The starting design is a 67-residue minibinder that lays two helices across a surface of helices and strands on its target, 6,7-dimethyl-8-ribityllumazine synthase from Actinomycetes.

Target sequence: MSGAGAPDLSVDASGLRVAVLAGSWHKEIMSSLIKGAHETVMASGADHTLFRVAGAFELPLAAQAALTPASEGGGGFDAVVCLGVIIRGGTPHFDYVCNAVTDGLTRVQLDTGRPVGFGILTTDTEQQALDRSGRPGAPESKGKEAAEAALQLAVTARRIRTEGPTMRLVPGVSA

Starting design: MTDAERRFDSFSRFALEEARVVFRMDVLKAAAEKGAGGVTLEDIRKALEDGLEQFLDMAESFIRLTR

In silico complex, binder last:
Amino acid sequence: MSGAGAPDLSVDASGLRVAVLAGSWHKEIMSSLIKGAHETVMASGADHTLFRVAGAFELPLAAQAALTPASEGGGGFDAVVCLGVIIRGGTPHFDYVCNAVTDGLTRVQLDTGRPVGFGILTTDTEQQALDRSGRPGAPESKGKEAAEAALQLAVTARRIRTEGPTMRLVPGVSA
Amino acid sequence: MTDAERRFDSFSRFALEEARVVFRMDVLKAAAEKGAGGVTLEDIRKALEDGLEQFLDMAESFIRLTR
Repeated sequence: MSGAGAPDLSVDASGLRVAVLAGSWHKEIMSSLIKGAHETVMASGADHTLFRVAGAFELPLAAQAALTPASEGGGGFDAVVCLGVIIRGGTPHFDYVCNAVTDGLTRVQLDTGRPVGFGILTTDTEQQALDRSGRPGAPESKGKEAAEAALQLAVTARRIRTEGPTMRLVPGVSA
Repeated sequence: MTDAERRFDSFSRFALEEARVVFRMDVLKAAAEKGAGGVTLEDIRKALEDGLEQFLDMAESFIRLTR
């Protein structure tokens, strides 16, 4: 149910630190993804920092480094938005990279308990990636969508952990 | 640091990093095509202009979204 009459999607993420992690392939597409993520994080009130990696395969380790708590030697970020562009070539390399990135980022999210926005374009053609990049005239922005998902999950996960049904307060004690 | 100063600092560091990467990628592309000794000051000037354009595009977004 997408489209007309969508609710206000602004998320108040003031106080959160978000790492935007971006590969370096497909310069025009990547710049559009980064801009979409930037706009989304800025609109939410969160702070953001940009880090570049060589390609999409490097994203899981970069995400782990960013989300690992500072007390454990990591970056201490509250969420990451991972941006990558993987366009199918003539060999099975495409499938291996897509699977490695997806599995790795899923593991990082669950292991750290912190959101990983999945802004990885995995397409058969460059035009498909351009259409999803958020460039002018594109119908979709994967960078915006990934950032929105990460920020919304950060807020929801915090609420689940603090407002869950197993946490009961005696009236007058909760202060 | 005020909230406005913090938000500007966050934006500017983010946008400068992207601009720096755009510049670097353009220079590295020129070096790959021409050899390192073949890169000219005009190549570097064009790469700086591309980085500036990217920074300004992101700055436009910051101004629009915060005002």

The binder's first helix runs from the target's Asp47, past Leu50 and Arg52, to Lys27, and sets its own Phe14 among the target's Val20, Ile34, His38, His48, Thr49 and Leu50. The second helix follows the helical face that carries the target's Lys35, His38, Glu39 and Met42. All structures and binding outcomes here are computed predictions, not measurements. Each mutant is made from the running best, initially the starting design, and is compared with it.

When isoleucine in place of Arg6 is modeled, the complex with the target is destabilized. Near the start of the first helix, the arginine rests against the target's Asp47 and forms a salt bridge with it. Isoleucine cannot be placed reliably, so its contacts are uncertain, but it has no charge to offer the aspartate, which may account for the loss.

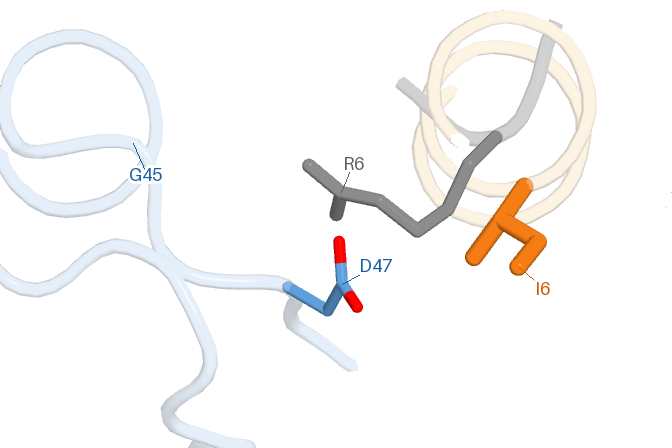
Isoleucine (orange) in place of Arg6 (gray), with the target's Gly45 and Asp47 in blue. Dashes in these pictures mark polar contacts in a single prediction; the text goes by what most predictions agree on, which may be fewer bonds.

Tyrosine in place of Ser61 has essentially no effect on predicted binding. This second-helix serine touches the target's Glu39 and hydrogen-bonds to it. Tyrosine stays against Glu39 and bonds to its backbone, while the binder's Leu65 loses contact with that glutamate. The exchange appears roughly even, and serine is retained.

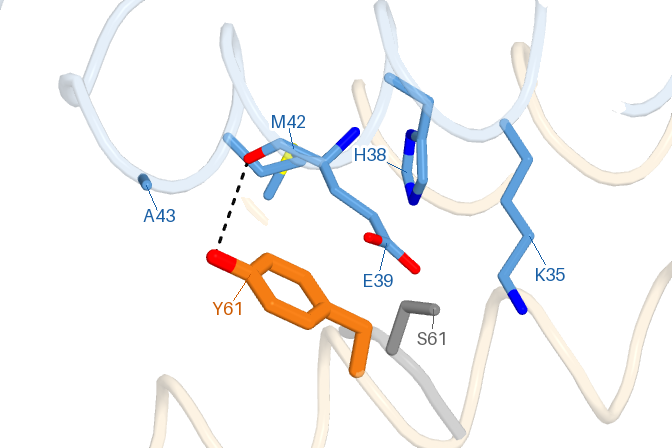
Tyrosine in place of Ser61, with the target's Lys35, His38, Glu39, Met42 and Ala43.

The takeaway for asparagine in place of Asp26 is that predicted binding holds steady. The salt bridge from this first-helix position to the target's Lys27 becomes a hydrogen bond. A neutral polar partner seems to serve the lysine about as well as a charged one, and the starting design remains the running best.

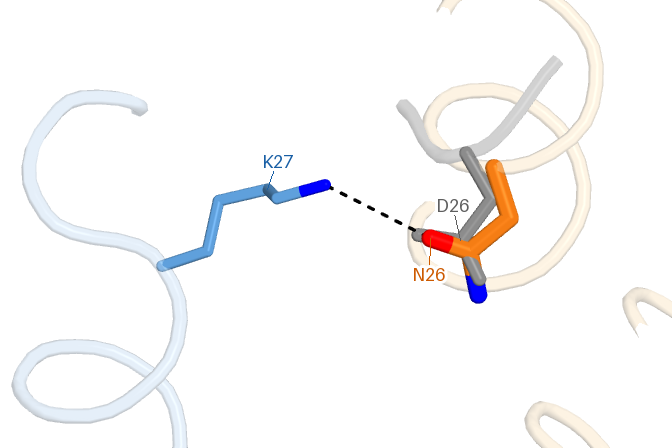
Asparagine in place of Asp26, beside the target's Lys27.

The form of the binder with histidine in place of Val21 is predicted to grip the target far more tightly. Valine, on the first helix, only leans on the target's Arg52. Histidine keeps that contact, hydrogen-bonds to the arginine and reaches Ser24 in a target loop. Elsewhere, the binder's Asp50 gains a salt bridge to the target's Lys27, and the binder's Phe11 parts from the target's Met42. A larger, polar ring plausibly suits this polar patch better than a short hydrocarbon. This mutant becomes the running best.

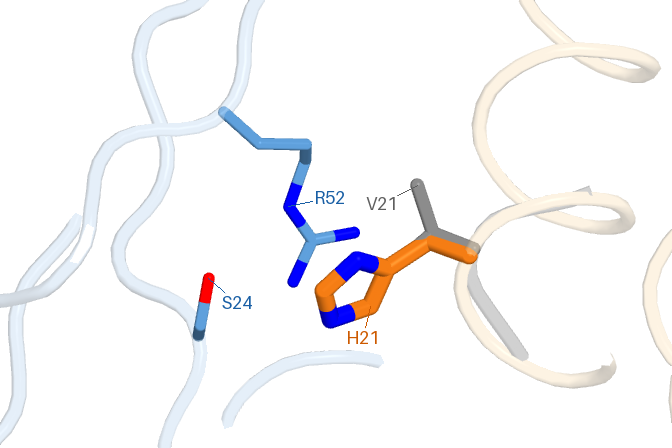
Histidine in place of Val21, with the target's Ser24 and Arg52.

When phenylalanine in place of Arg7 is modeled, the complex is destabilized. The first-helix arginine donates a hydrogen bond to the backbone of the target's Met42, whereas phenylalanine can only lie against that residue. The binder's Phe11 regains Met42, and its Leu65 shifts from the target's Glu39 to Met42 and Ala43, but its Arg6 loses the salt bridge to the target's Asp47. The added nonpolar contact apparently fails to repay the lost polar bonds.

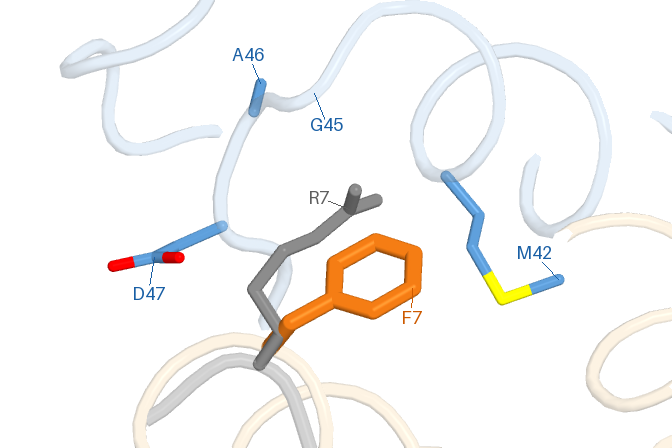
Phenylalanine in place of Arg7, with the target's Met42, Gly45, Ala46 and Asp47.

Glutamine in place of Met58 leaves predicted binding about the same. The second-helix methionine lies against the target's His38 and bonds to it through the binder's backbone. Glutamine likewise touches His38 and hydrogen-bonds to it. The binder's Ser10 trades a hydrogen bond to the target's His48 for simple contact, and its Phe11 regains the target's Met42. These shifts seem to cancel, and the change is not kept.

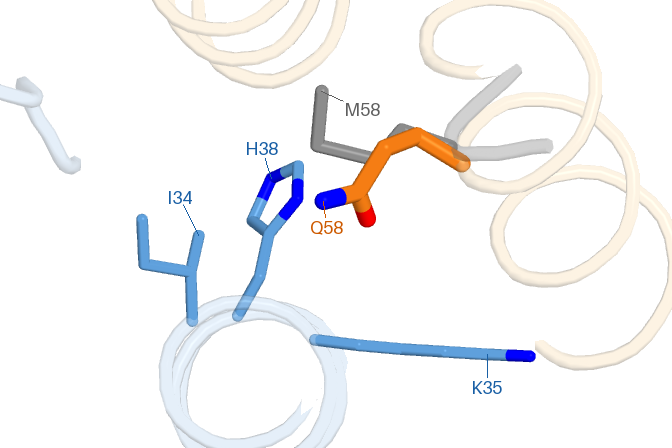
Glutamine in place of Met58, with the target's Ile34, Lys35 and His38.

For asparagine in place of Phe11, the takeaway is that predicted binding deteriorates. The first-helix ring rests on the target's His38. Asparagine touches both His38 and Met42, but a small amide probably covers this patch less well. Among other adjustments, the binder's Ser10 loses a hydrogen bond to the target's His48, and its Arg64 loses the salt bridge to the target's Glu39, so the cost may not be wholly local.

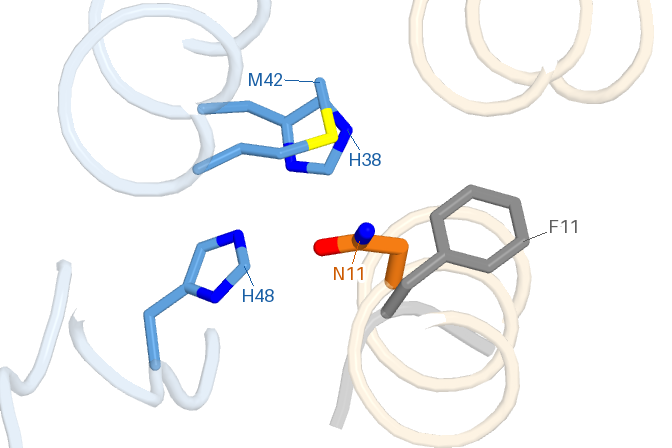
Asparagine in place of Phe11, with the target's His38, Met42 and His48.

With leucine in place of Met58, the binder is predicted to grip the target more tightly. Leucine preserves both the contact and the backbone hydrogen bond with the target's His38, and it also meets the target's Lys35. Its branched side chain may fit against the hydrocarbon stretch of that lysine better than unbranched methionine or glutamine does. Leu58 joins His21 in the running best.

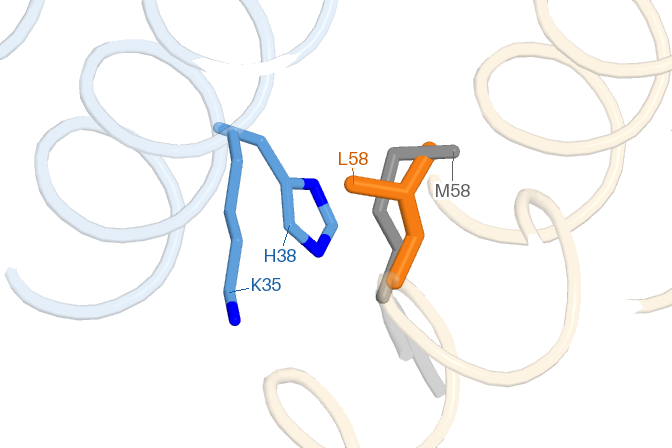
Leucine in place of Met58, with the target's Lys35 and His38.

When valine in place of Arg6 is modeled, the complex is destabilized. Valine keeps no lasting contact with the target, so this position gives up its hold on the target's Asp47. The binder's Arg7 takes over the salt bridge without rescuing the mutant, and its Ser10 loses a hydrogen bond to the target's His48. As with isoleucine, the likely reading is that position 6 needs the reach and charge of arginine.

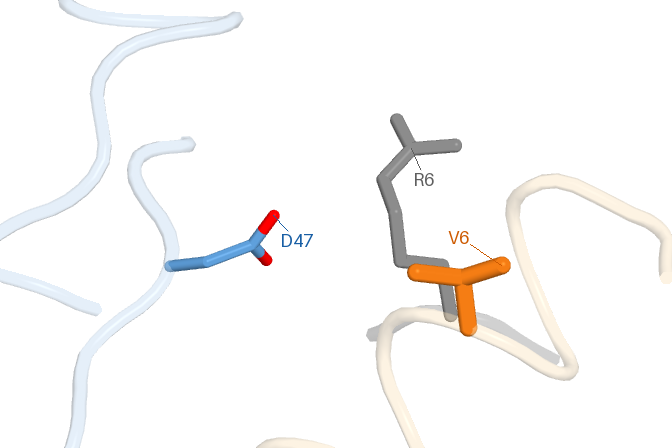
Valine in place of Arg6, with the target's Asp47.

Leucine in place of Glu17 weakens predicted binding. Both side chains extend from the first helix to Leu50 on a target strand, where a second leucine might seem a natural partner. The only contact lost is between the binder's Ser10 and the target's Asp47, which does little to explain the result.

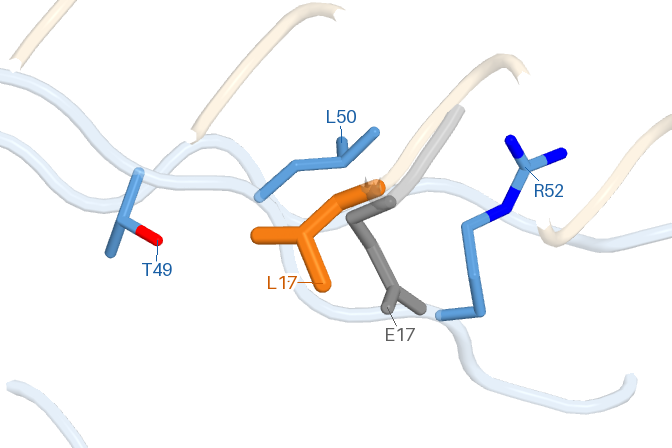
Leucine in place of Glu17, with the target's Thr49, Leu50 and Arg52.

The takeaway for glutamine in place of Glu17 is that modeled binding deteriorates. Contact with the target's Leu50 persists, but the binder's Glu18 loses its hydrogen bond to the target's Ser31, its His21 leaves the target's Ser24, and its Asp50 no longer pairs with the target's Lys27. Both replacements at position 17 remove a negative charge, so attraction to the target's nearby Arg52 may matter, although no direct salt bridge appears.

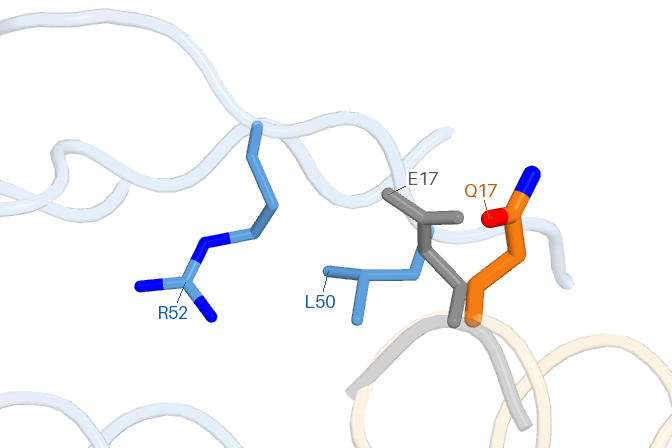
Glutamine in place of Glu17, with the target's Leu50 and Arg52.

The form with leucine in place of Phe62 is expected to grip the target less tightly. Either side chain reaches from the second helix to the target's Met42, but leucine probably offers the methionine less surface than an aromatic ring does. The binder's Phe11 and Leu65 both gain contact with Met42 without making up the difference, while its Glu18 and His21 lose their links to the target's Ser31 and Ser24, respectively.

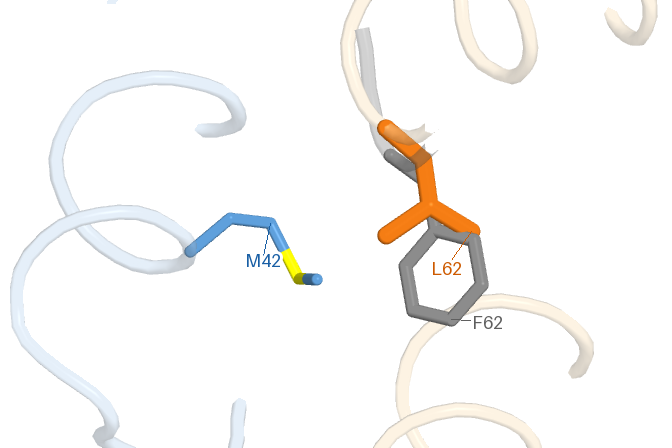
Leucine in place of Phe62, beside the target's Met42.

When phenylalanine in place of His21 is modeled, the complex is destabilized. The new ring still touches the target's Ser24 and Arg52, but it cannot hydrogen-bond to the arginine, and the salt bridge from the binder's Asp50 to the target's Lys27 disappears. Histidine's advantage over valine therefore seems to involve polarity and not size alone.

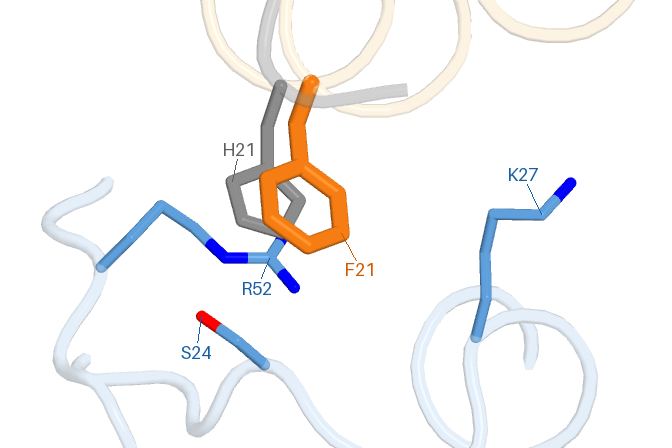
Phenylalanine in place of His21, with the target's Ser24, Lys27 and Arg52.

Asparagine in place of Glu18 improves predicted binding. The first-helix glutamate hydrogen-bonds to the target's Ser31 and forms a salt bridge with its Arg52. Asparagine gives up both, instead settling against the target's Leu50 and hydrogen-bonding to Arg52. A shorter, neutral side chain may fit more comfortably here and cost less to withdraw from water. Asn18 is carried forward with His21 and Leu58.

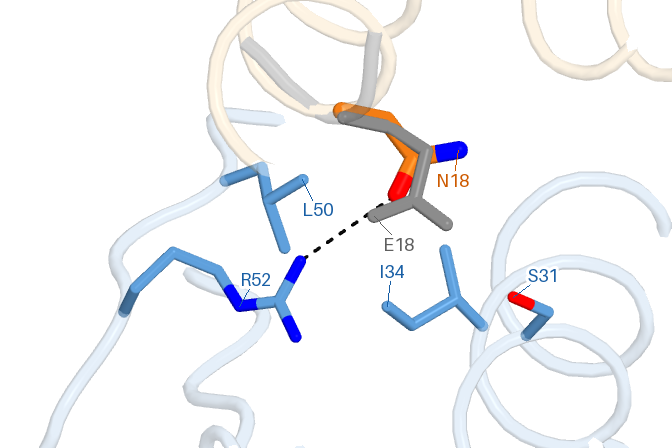
Asparagine in place of Glu18, with the target's Ser31, Ile34, Leu50 and Arg52.

For methionine in place of the binder's Ala31, the takeaway is that predicted binding holds steady. Neither residue maintains contact with the target from this part of the first helix, so the longer side chain presumably has nothing to engage. The running best keeps alanine.

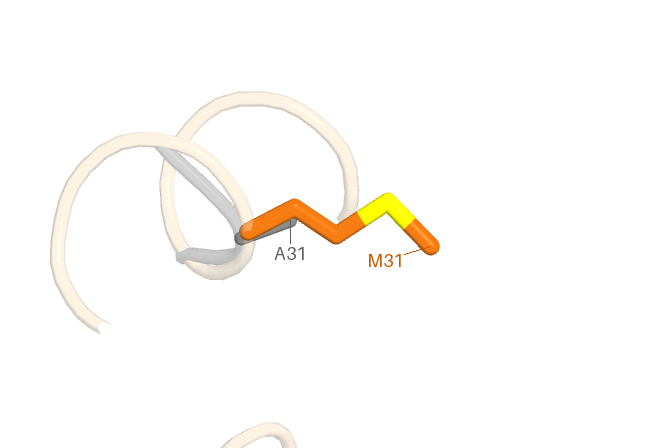
Methionine in place of Ala31, with no target residue near enough to be drawn.

With tyrosine in place of Asn18, the binder is predicted to grip the target far less tightly. Tyrosine lies against the target's Ser31, Ile34 and Leu50 and hydrogen-bonds to Ser31, but the bond to the target's Arg52 is gone. Glutamate and asparagine both engage that arginine and both fare better, which suggests that the link matters. The bulky ring may also crowd the site.

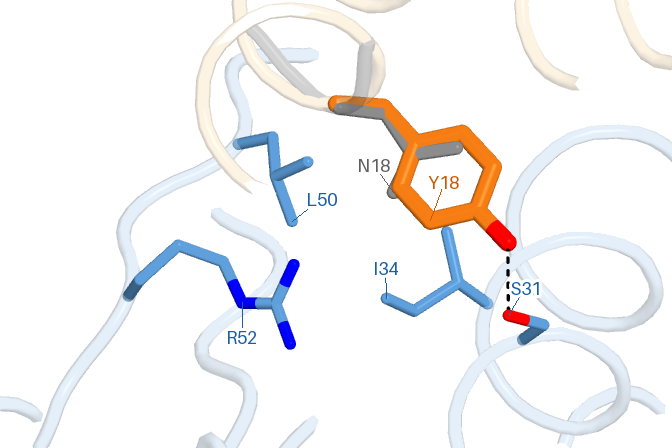
Tyrosine in place of Asn18, with the target's Ser31, Ile34, Leu50 and Arg52.

When arginine in place of Phe11 is modeled, the complex is destabilized. In the running best, the ring touches the target's His38 and Met42, whereas arginine retains only Met42. The binder's Arg6 and Ser10 no longer rest against the target's Asp47, and its Arg7 loses the hydrogen bond to the Met42 backbone. Together with the asparagine mutant, this points to a preference for a large nonpolar side chain at position 11.

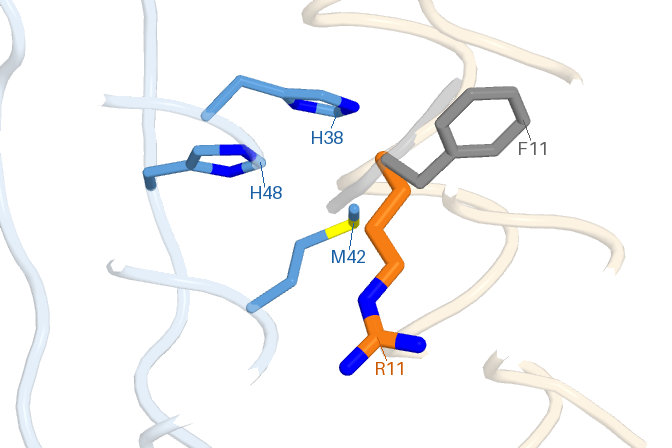
Arginine in place of Phe11, with the target's His38, Met42 and His48.

Isoleucine in place of Phe62 weakens predicted binding. Where the ring sits against the target's Met42, isoleucine only grazes it. The binder's Ser61 switches its hydrogen bond from the target's Glu39 to His38, its Leu65 leaves Glu39, and its Arg6 loses the salt bridge to the target's Asp47. Like leucine, isoleucine seems a poor substitute for the ring's reach and flat face.

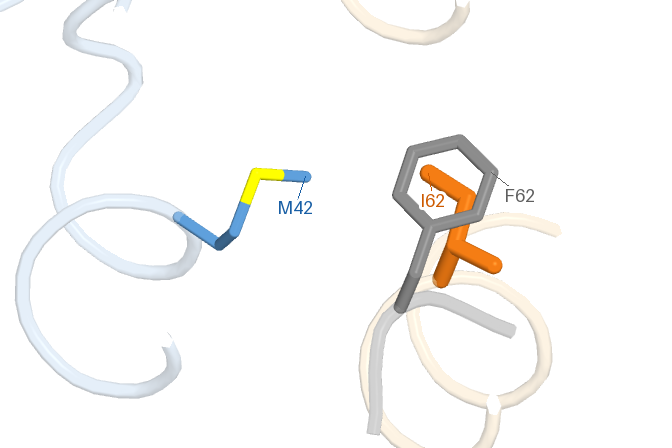
Isoleucine in place of Phe62, beside the target's Met42.

The best design overall has asparagine in place of Glu18, histidine in place of Val21 and leucine in place of Met58. Its predicted binding is far better than that of the starting design, and its interface is modeled with confidence.

Final design: MTDAERRFDSFSRFALENARHVFRMDVLKAAAEKGAGGVTLEDIRKALEDGLEQFLDLAESFIRLTR

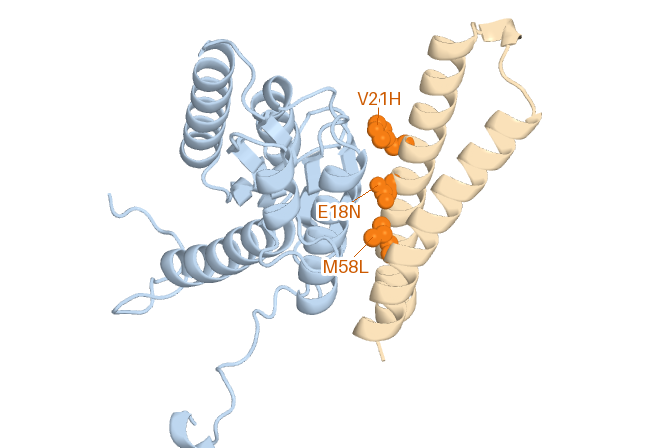
The whole final complex, with the target pale blue, the binder pale orange and the side chains that differ from the start as orange spheres.

Against this target, the predictions favor a binder that meets the region around the target's Arg52 with polar side chains of moderate size. Histidine at position 21 brings the largest gain, although its hydrogen bond to Arg52 is absent from the final model. Asparagine is preferred at 18 and glutamate at 17. Around the target's Lys35, His38 and Met42, the preference turns nonpolar, with phenylalanine at binder positions 11 and 62 and leucine at 58. Arginines at 6 and 7 are favored for reaching the target's Asp47 and the backbone of its Met42. The binder's Phe14 and Ser10 also sit well within the interface, but no mutant tests them.

Binder positions 26, 31 and 61 each tolerate the one alternative tried. The predictions argue against hydrophobic replacements for the two arginines, removal of the charge at 17, polar residues at 11, smaller aliphatic residues at 62, nonpolar side chains at 21 and, most strongly, a bulky tyrosine at 18 that adds contact but lets go of the target's Arg52.